# Design review: an antibody Fv against a bacterial DUF3892 domain-containing protein

Target sequence: MAIRITCISKDNGYHENPNLAITHLGWINEETKESGKSTRLEIYFWIKNKNGYAYVTDVYGNRVKVITAETAHGTQYLKTEADNTVRNNLLSLPECK

Starting Fv, with heavy (HC) and light (LC) chains each numbered sequentially: VH: EVQLVQSGAEVKKPGESLKISCKGSGYTVTNLSVGWVRQMPGKGLEWMGMIFTALDYEYYSEKFKVQVTISADKSISTAYLQWSSLKASDTAMYYCARRSDSRTAAFAYWGQGTLVTVSS VL: DIVMTQTPLSLSVTPGQPASISCRSSQSLLEYGGYNGLHWYLQKPGQSPQLLIYEASHRASGVPDRFSGSGSGTDFTLKISRVEAEDVGVYYCMQTLSEAYTFGQGTKVEIK

Here is the predicted structure of the unmutated complex.
Amino acid sequence: MAIRITCISKDNGYHENPNLAITHLGWINEETKESGKSTRLEIYFWIKNKNGYAYVTDVYGNRVKVITAETAHGTQYLKTEADNTVRNNLLSLPECK
Amino acid sequence: EVQLVQSGAEVKKPGESLKISCKGSGYTVTNLSVGWVRQMPGKGLEWMGMIFTALDYEYYSEKFKVQVTISADKSISTAYLQWSSLKASDTAMYYCARRSDSRTAAFAYWGQGTLVTVSS
Amino acid sequence: DIVMTQTPLSLSVTPGQPASISCRSSQSLLEYGGYNGLHWYLQKPGQSPQLLIYEASHRASGVPDRFSGSGSGTDFTLKISRVEAEDVGVYYCMQTLSEAYTFGQGTKVEIK
Repeated sequence: MAIRITCISKDNGYHENPNLAITHLGWINEETKESGKSTRLEIYFWIKNKNGYAYVTDVYGNRVKVITAETAHGTQYLKTEADNTVRNNLLSLPECK
Repeated sequence: EVQLVQSGAEVKKPGESLKISCKGSGYTVTNLSVGWVRQMPGKGLEWMGMIFTALDYEYYSEKFKVQVTISADKSISTAYLQWSSLKASDTAMYYCARRSDSRTAAFAYWGQGTLVTVSS
Repeated sequence: DIVMTQTPLSLSVTPGQPASISCRSSQSLLEYGGYNGLHWYLQKPGQSPQLLIYEASHRASGVPDRFSGSGSGTDFTLKISRVEAEDVGVYYCMQTLSEAYTFGQGTKVEIK
């Protein structure tokens, strides 16, 4: 199962790592057209424990993989893989409605 | 209003199979994330596991991992808890519970419980 | 698994008096951003559990303001400012910081 992340929801807190502001992610399975909205931890454990495949589409139409990460304090979050820039493809997504 | 309605009480013998259900209604979120909680007679609450129906992903407490199967049918907004071979020690009240559509992992909505009695 | 320890395990209270229940975790429940993965439930006699407090200090919808939660990290407290007859039952804390959620043992609250 592969899902494309389409939107994010954020809290209003200050975060040195801005990915930690993400509380929920909206997504679509492009093969089935099923869509949903899931918490950060639901997607984190789905990727980590079930080898779930999630991606965002960059401005050129390329898939950028979403991966799991932890802070030094153990906070579990999501980020995009192999980013050669400081741009955060998850944080560029629109707010979920 | 959000409601979780569980299947009725069961009286079973050791070695029999069982599948109990938790049907959700009255919510606007297309996803169903359902947890199952056991309460043995006179005892506290134990989290058994959880299913994220939108991702078709379940995970279990280590204690229950091989004892039960958690599943769901999204088309009828129903989650299931299932045993292939019941033991007398499975006698308990079983609750399903759901998070709200807020950011919290807290179980905001609870089913009425299904009493399972397993005796010879 | 994160161990949740409640004290006391039983509490007998005169109506109208305050009550306080402690919950301690074996490791910090503080999430980055200042939220704690700690929640409180009440199970009244013969009923399903109901959510009282989420994220340590936020009252759930419909919960009277005599219930309040406090604490952070490893030490949490549920307070009832004036216990009423309808408040009898078993109170549980629950952590959701880890993948394996765990409950405290429960604190039975009775009226004298």

All structures and binding changes described here were predicted by computer, not measured at the bench.

## Round 1: HC Ala54 to Gly, LC Gly37 to Tyr

With these mutations, the starting design was predicted to be far outperformed as a binder. It had shown no reliable pose, whereas now LC Tyr37 rested on target Leu41 and HC Gly54 grazed target Met1 and Trp27. Added hydrophobic contact, extra clearance or both may have helped. This variant became the incumbent.

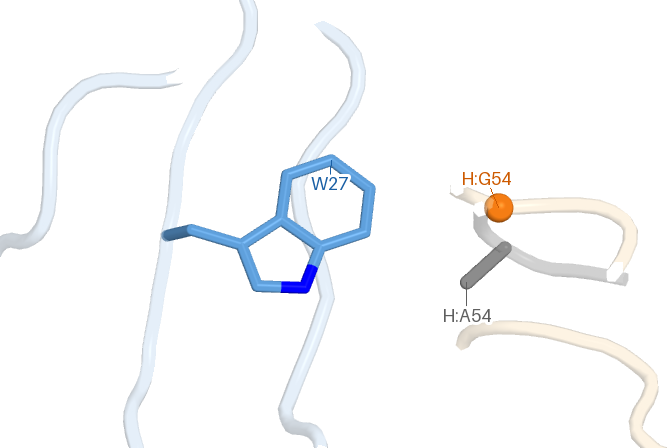
HC Ala54 to Gly near target Trp27, with the old side chain gray, the new residue orange and the target blue. Only one of the repeated predictions is pictured each time, with dashes for its possible hydrogen bonds; some don't hold up in repeat predictions, and the text doesn't count them.

## Round 2: HC Leu55 to His, HC Arg99 to Asp

Modelling suggested that this pair severely hindered recognition, and it was dropped. HC Leu55 had nestled against target Ile3, Trp27, Ile43 and Trp46, while HC Arg99 formed a salt bridge with target Glu42. No dependable pose remained. A polar ring in a hydrophobic patch and an acid facing an acid were both plausible causes.

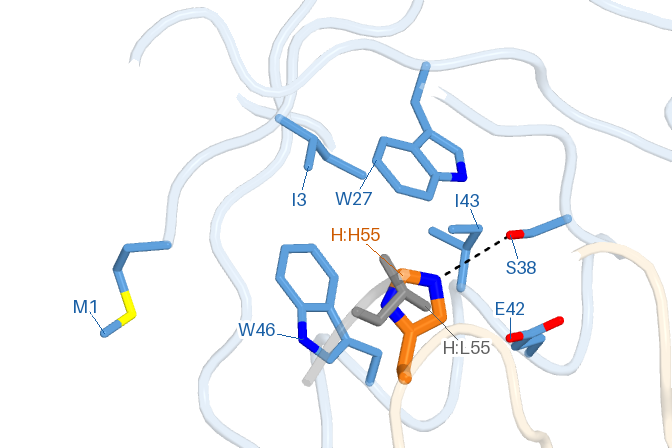
HC Leu55 to His among target Ile3, Trp27, Ile43 and Trp46.

## Round 3: LC Ser98 to Asn, LC Glu99 to Asp

So mutated, the Fv was expected to grip the target worse, and the incumbent stayed. LC Asn98 skimmed target Phe45 as serine had, and LC Asp99 kept glutamate's contact with that ring and its hydrogen bond to target Asn49. The contacts did not explain the decline.

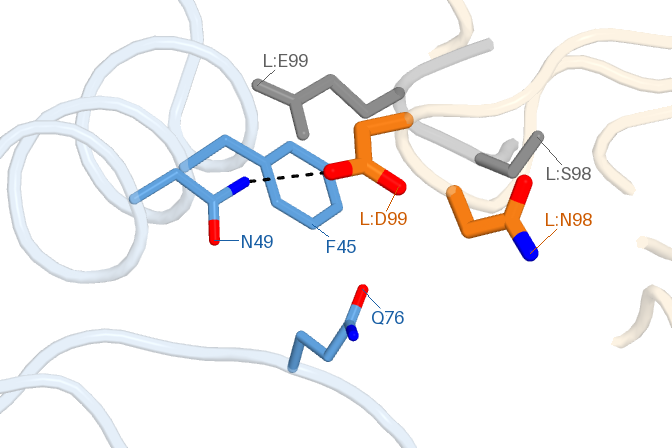
LC Ser98 to Asn and LC Glu99 to Asp near target Phe45, Asn49 and Gln76.

## Round 4: HC Tyr57 to Arg, HC Arg99 to Asn

In predicted binding, this variant was impaired, and it was set aside. HC Arg57 still lay against target Trp46 and Lys50, adding a hydrogen bond to the latter's backbone. However, the short, neutral HC Asn99 gave up the salt bridge to target Glu42, and HC Leu55 lost its backbone hydrogen bond to target Trp46. These losses may have outweighed the gains, which included new contacts from HC Tyr59.

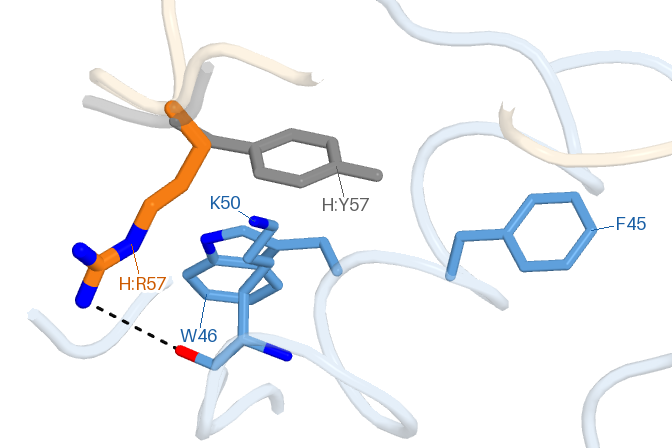
HC Tyr57 to Arg beside target Phe45, Trp46 and Lys50.

## Round 5: HC Asn31 to Ser, HC Arg103 to Asp

Against this pair, the incumbent remained the better predicted binder. HC Ser31 lost asparagine's faint contacts with target Trp27, Lys37 and Ser38. HC Arg103 had paired with target Asp11 and leaned on Thr23, whereas aspartate only brushed target His24. Losing that salt bridge possibly cost more than was gained by removing a positive charge near target Arg40.

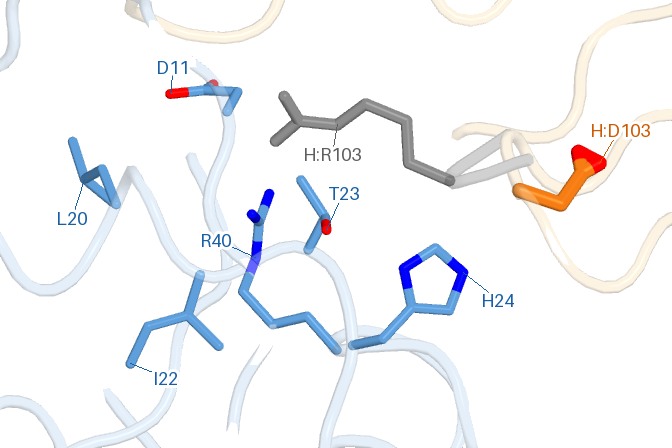
HC Arg103 to Asp with target Asp11, Thr23, His24 and Arg40.

## Round 6: HC Phe52 to Leu, LC Glu99 to Asp

The model suggested that these mutations enhanced recognition, and both entered the incumbent. HC Leu52 retained contact with target Glu42, and LC Asp99 with target Phe45 and Asn49. Elsewhere, the HC Asp56 backbone gained a hydrogen bond to target Lys50, and HC Tyr57 settled against target Phe45 and bonded to its backbone, while LC Tyr32 left target Thr75. The smaller leucine may have let its loop seat better, but it was never tested alone.

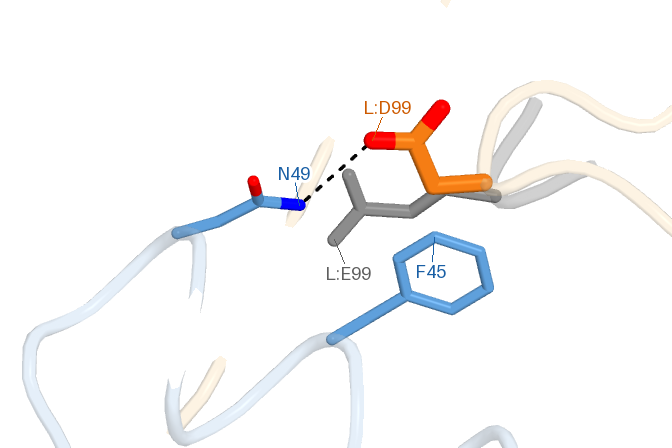
LC Glu99 to Asp beside target Phe45 and Asn49.

## Round 7: HC Ser102 to Gly, LC Ser98 to Asp

With this pair, the modelled grip was far worse, so neither was kept. Before and after, HC residue 102 grazed target His24 and Thr39, and LC residue 98 grazed target Phe45. The contacts offered no explanation, though glycine might have loosened CDR-H3, or aspartate suited its aromatic neighbour poorly.

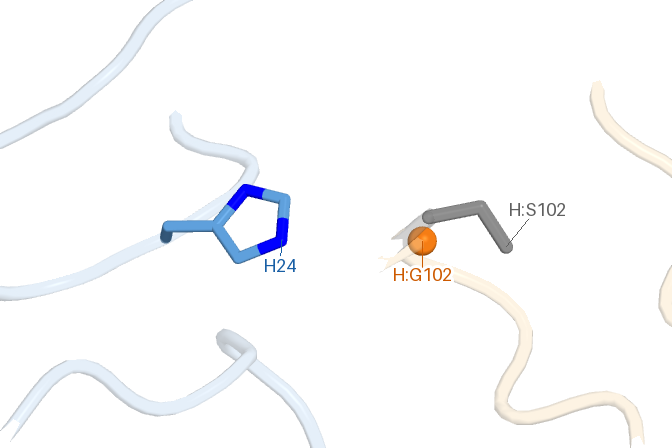
HC Ser102 to Gly near target His24.

## Round 8: HC Arg103 to Asp, LC Tyr35 to Asn

Computed binding was impaired in this variant, and the incumbent stood. HC Asp103 traded arginine's salt bridge with target Asp11 for a backbone hydrogen bond to target His24. LC Asn35 hydrogen-bonded to target Asp11, where tyrosine had rested. The new bonds apparently could not replace the charge pair and the ring.

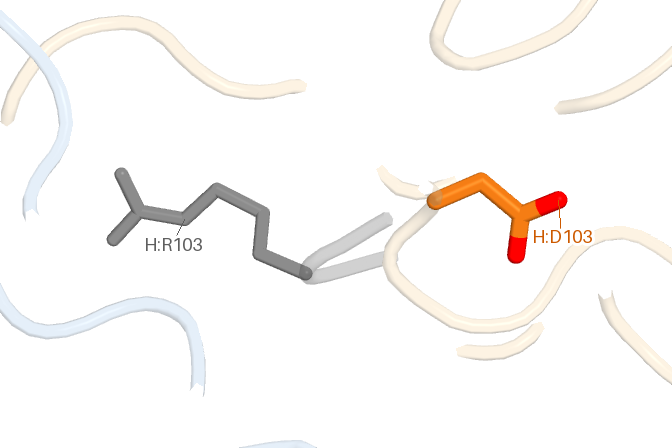
HC Arg103 to Asp, with the old binder laid onto the new pose and no target residue near enough to draw.

## Round 9: HC Asn31 to Ser, HC Ala105 to Asp

Had these mutations been adopted, the incumbent would have been about matched in predicted binding, so it stayed. The pose shifted. HC Ser31 exchanged asparagine's bond to the target Lys37 backbone for contact with target Trp27 and Glu34 and a backbone pairing with target Ser35. HC Asp105 hydrogen-bonded to target His24, where alanine had no steady partner. Losing the bonds from HC Tyr57 to target Phe45 and Asn49 may have offset these gains.

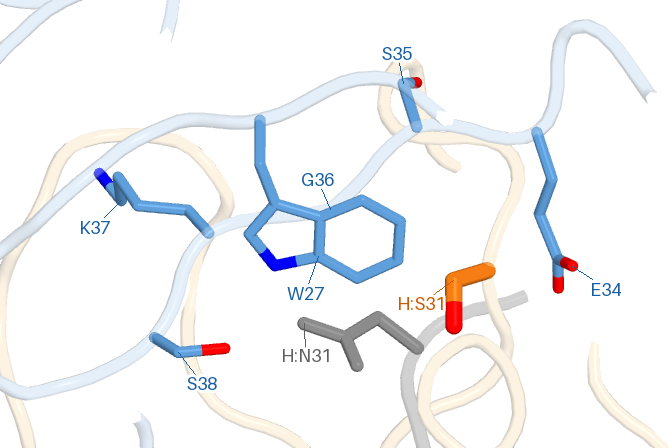
HC Asn31 to Ser near target Trp27, Glu34, Ser35 and Lys37.

## Round 10: HC Ser102 to Gly, HC Arg103 to Asp

Modelling indicated that this pair greatly hindered recognition, and it was discarded. HC Gly102 stayed peripheral, while HC Asp103 again swapped the target Asp11 salt bridge for a backbone bond to target His24. HC Asp101 lost its own bond to that histidine. The fall was steeper than in round 8, consistent with an added cost from glycine.

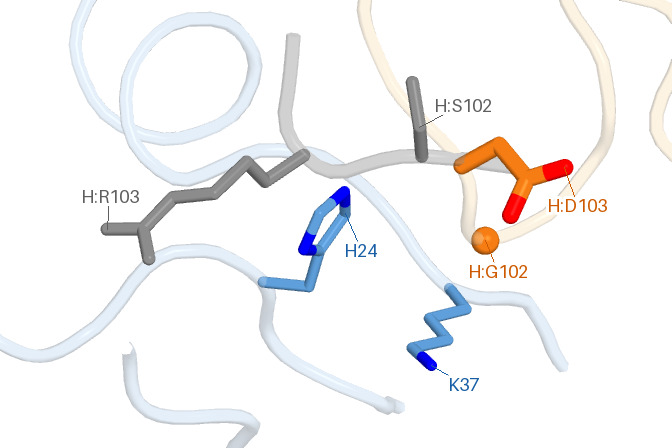
HC Ser102 to Gly and HC Arg103 to Asp near target His24 and Lys37, with the old binder laid onto the new pose.

## Round 11: HC Tyr57 to Phe, LC Glu31 to Asn

Carrying these mutations, the Fv was predicted to grip worse and was not retained. HC Phe57 kept contact with target Phe45, Trp46 and Lys50 but, lacking the hydroxyl, no longer bonded to target Asn49 or the Phe45 backbone. LC Asn31 reduced a salt bridge with target Arg40 to a hydrogen bond, and HC Arg103 lost its bridge to target Asp11. Any of these polar losses could have mattered.

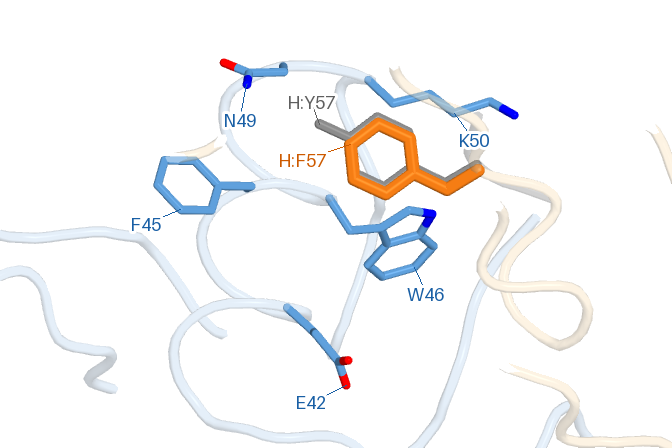
HC Tyr57 to Phe among target Phe45, Trp46, Asn49 and Lys50.

## Round 12: HC Leu52 to Ile, LC Tyr32 to Arg

For binding, this variant was computed to be impaired, leaving the incumbent in place. HC Ile52 met target Glu42 as leucine had. LC Arg32 gave up tyrosine's contact with target Leu20 and formed a salt bridge with target Glu16. That charge pair may have been worth less than the hydrophobic contact, or isoleucine's branching may have fitted poorly.

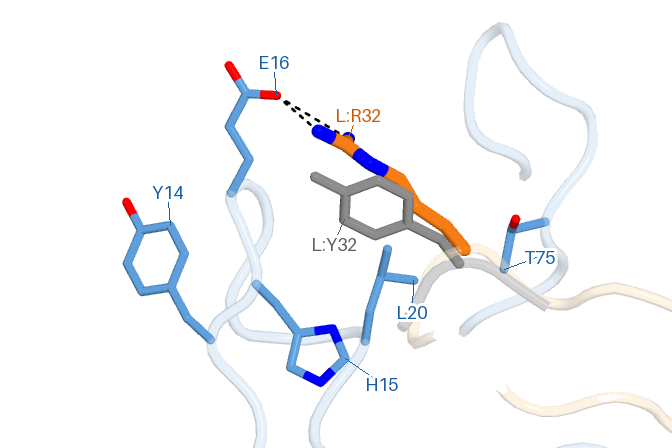
LC Tyr32 to Arg near target His15, Glu16 and Leu20.

## Round 13: HC Tyr57 to Met, LC Gly33 to Leu

Set against these mutations, the incumbent stayed by far the better predicted binder. HC Met57 reached target Trp46 and Lys50 but lost tyrosine's hold on target Phe45 and Asn49, and HC Leu55 came away from target Ile3. LC Leu33 lay against target His15 and Leu20, where glycine had made little contact, but this apparently could not offset the rearrangement of CDR-H2.

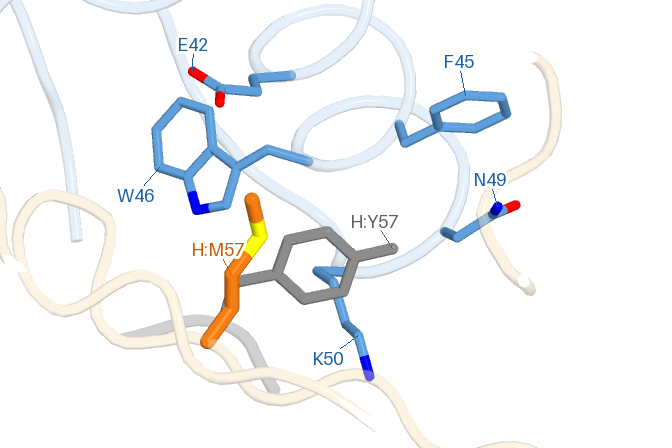
HC Tyr57 to Met with target Phe45, Trp46, Asn49 and Lys50.

## Round 14: HC Tyr57 to Glu, LC Tyr35 to Arg

The model suggested that this pair sharply hindered recognition, and it went no further. HC Glu57 likewise kept target Trp46 and Lys50 while losing Phe45 and Asn49, and nearby backbone bonds changed. LC Arg35 found no lasting partner, although tyrosine had touched target Asp11. A nearby opposite charge did not guarantee a salt bridge.

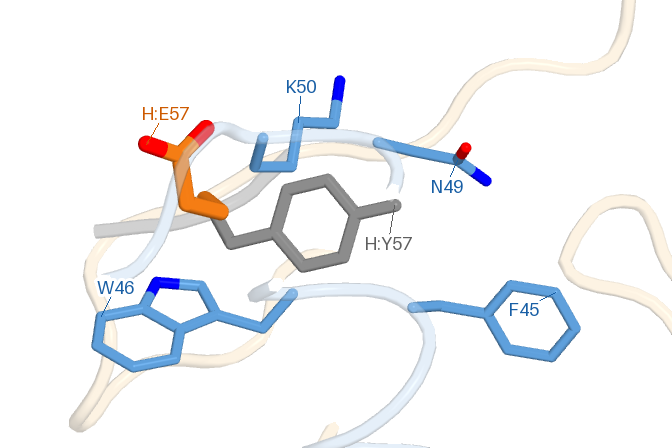
HC Tyr57 to Glu beside target Phe45, Trp46, Asn49 and Lys50.

## Round 15: HC Asn31 to Leu, HC Ser102 to Gly

With these mutations, the expected grip was far worse, and the incumbent held. Nonpolar HC Leu31 lost asparagine's bond to the target Lys37 backbone and merely skimmed target Ser35 and Gly36. HC Gly102 kept serine's faint contacts. Its presence in another steep fall suggested that serine supported the loop's shape, although glycine always came with a second mutation.

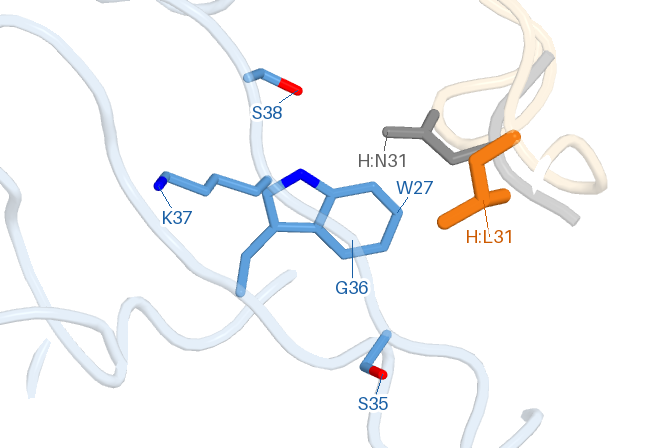
HC Asn31 to Leu near target Ser35, Gly36 and Lys37.

## Round 16: HC Thr30 to Glu, HC Tyr57 to Arg

Predicted binding was severely impaired in this variant, which was dropped. HC Thr30 had only brushed target Ser35, whereas HC Tyr57 had engaged target Phe45, Trp46, Asn49 and Lys50. Losing the tyrosine seemed the likelier cause, but no trustworthy pose remained to examine.

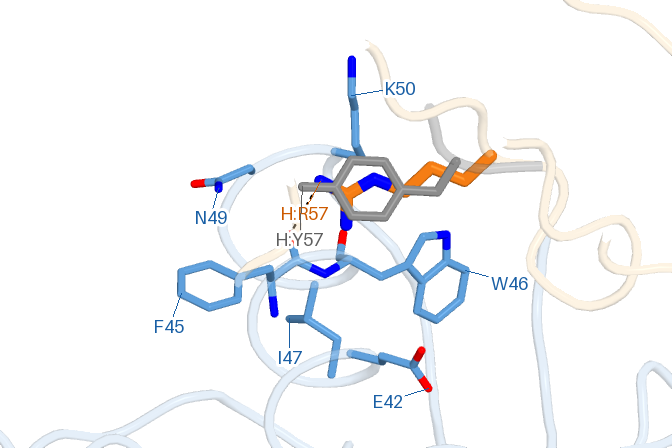
HC Tyr57 to Arg with target Phe45, Trp46, Asn49 and Lys50.

## Round 17: HC Arg99 to Glu, LC Leu97 to Tyr

Compared with this variant, the incumbent was the better binder in the model and was kept. HC Arg99 had bonded to the target Lys37 backbone and paired with target Glu42; glutamate instead placed a like charge beside that acid, probably repelling it. HC Arg103 also left target Asp11 and Thr23 for His24 and Lys37. LC Tyr97, like leucine, hardly reached target Leu41 and Phe45.

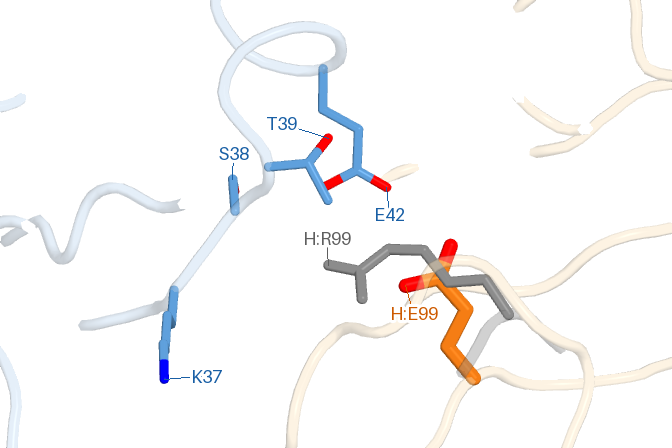
HC Arg99 to Glu near target Lys37 and Glu42.

## Round 18: HC Asn31 to Ser, LC Leu97 to Asp

Modelling suggested that these mutations hindered recognition, so neither was adopted. HC Ser31 again engaged target Trp27 and Ser35 in place of Lys37, while LC Asp97 kept only a glancing contact with target Leu41. The cost may have arisen elsewhere, as bonds broke between HC Tyr57 and target Phe45, HC Asp101 and target His24, and HC Arg103 and target Asp11.

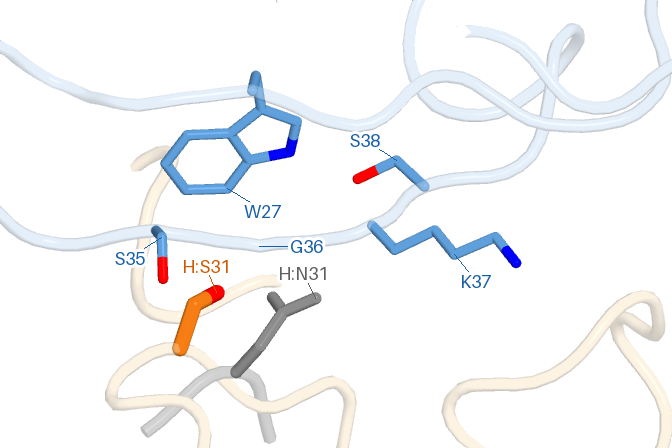
HC Asn31 to Ser beside target Trp27, Ser35 and Lys37.

## The final design

The best design came from round 6 and carried HC Phe52 to Leu, HC Ala54 to Gly, LC Gly37 to Tyr and LC Glu99 to Asp. It was predicted to bind far better than the start, with moderate confidence in its interface.

Final sequence: VH: EVQLVQSGAEVKKPGESLKISCKGSGYTVTNLSVGWVRQMPGKGLEWMGMILTGLDYEYYSEKFKVQVTISADKSISTAYLQWSSLKASDTAMYYCARRSDSRTAAFAYWGQGTLVTVSS VL: DIVMTQTPLSLSVTPGQPASISCRSSQSLLEYGGYNYLHWYLQKPGQSPQLLIYEASHRASGVPDRFSGSGSGTDFTLKISRVEAEDVGVYYCMQTLSDAYTFGQGTKVEIK

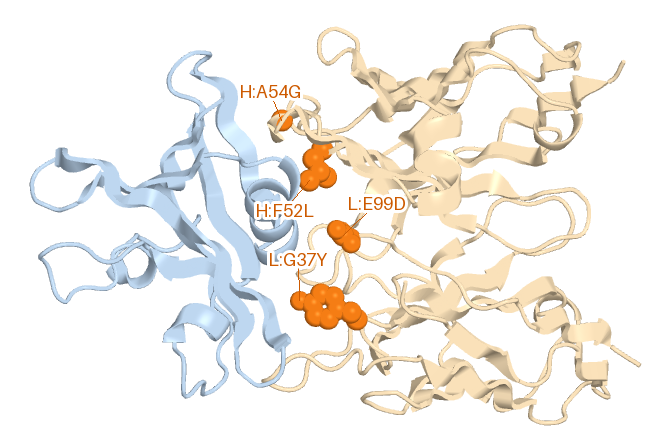
The final complex, with the target pale blue, the binder pale orange and side chains that differ from the start as orange spheres.

## What this target wants from a binder

Because mutations came in pairs, preferences at single positions remained inferences. The predictions favored a hold on the target helix from Arg40 to Lys50. This involved a hydrophobic HC Leu55 against target Ile3, Trp27, Ile43 and Trp46, and both the ring and hydroxyl of HC Tyr57 along target Phe45, Trp46, Asn49 and Lys50. LC Tyr37 on target Leu41 was favored together with a small HC Gly54, as was HC Leu52 together with LC Asp99.

Around that core, the predictions favored complementary charges: HC Arg99 with target Glu42, HC Arg103 with target Asp11, and LC Glu31 with target Arg40. They also favored keeping LC Tyr32 and LC Tyr35 against target Leu20 and Asp11 respectively, and a small polar side chain at HC position 31.

They disfavored variants that replaced HC Tyr57, put acids at HC positions 99 or 103, or put glycine at HC position 102. New contacts elsewhere did not improve predicted binding when the established ones were given up.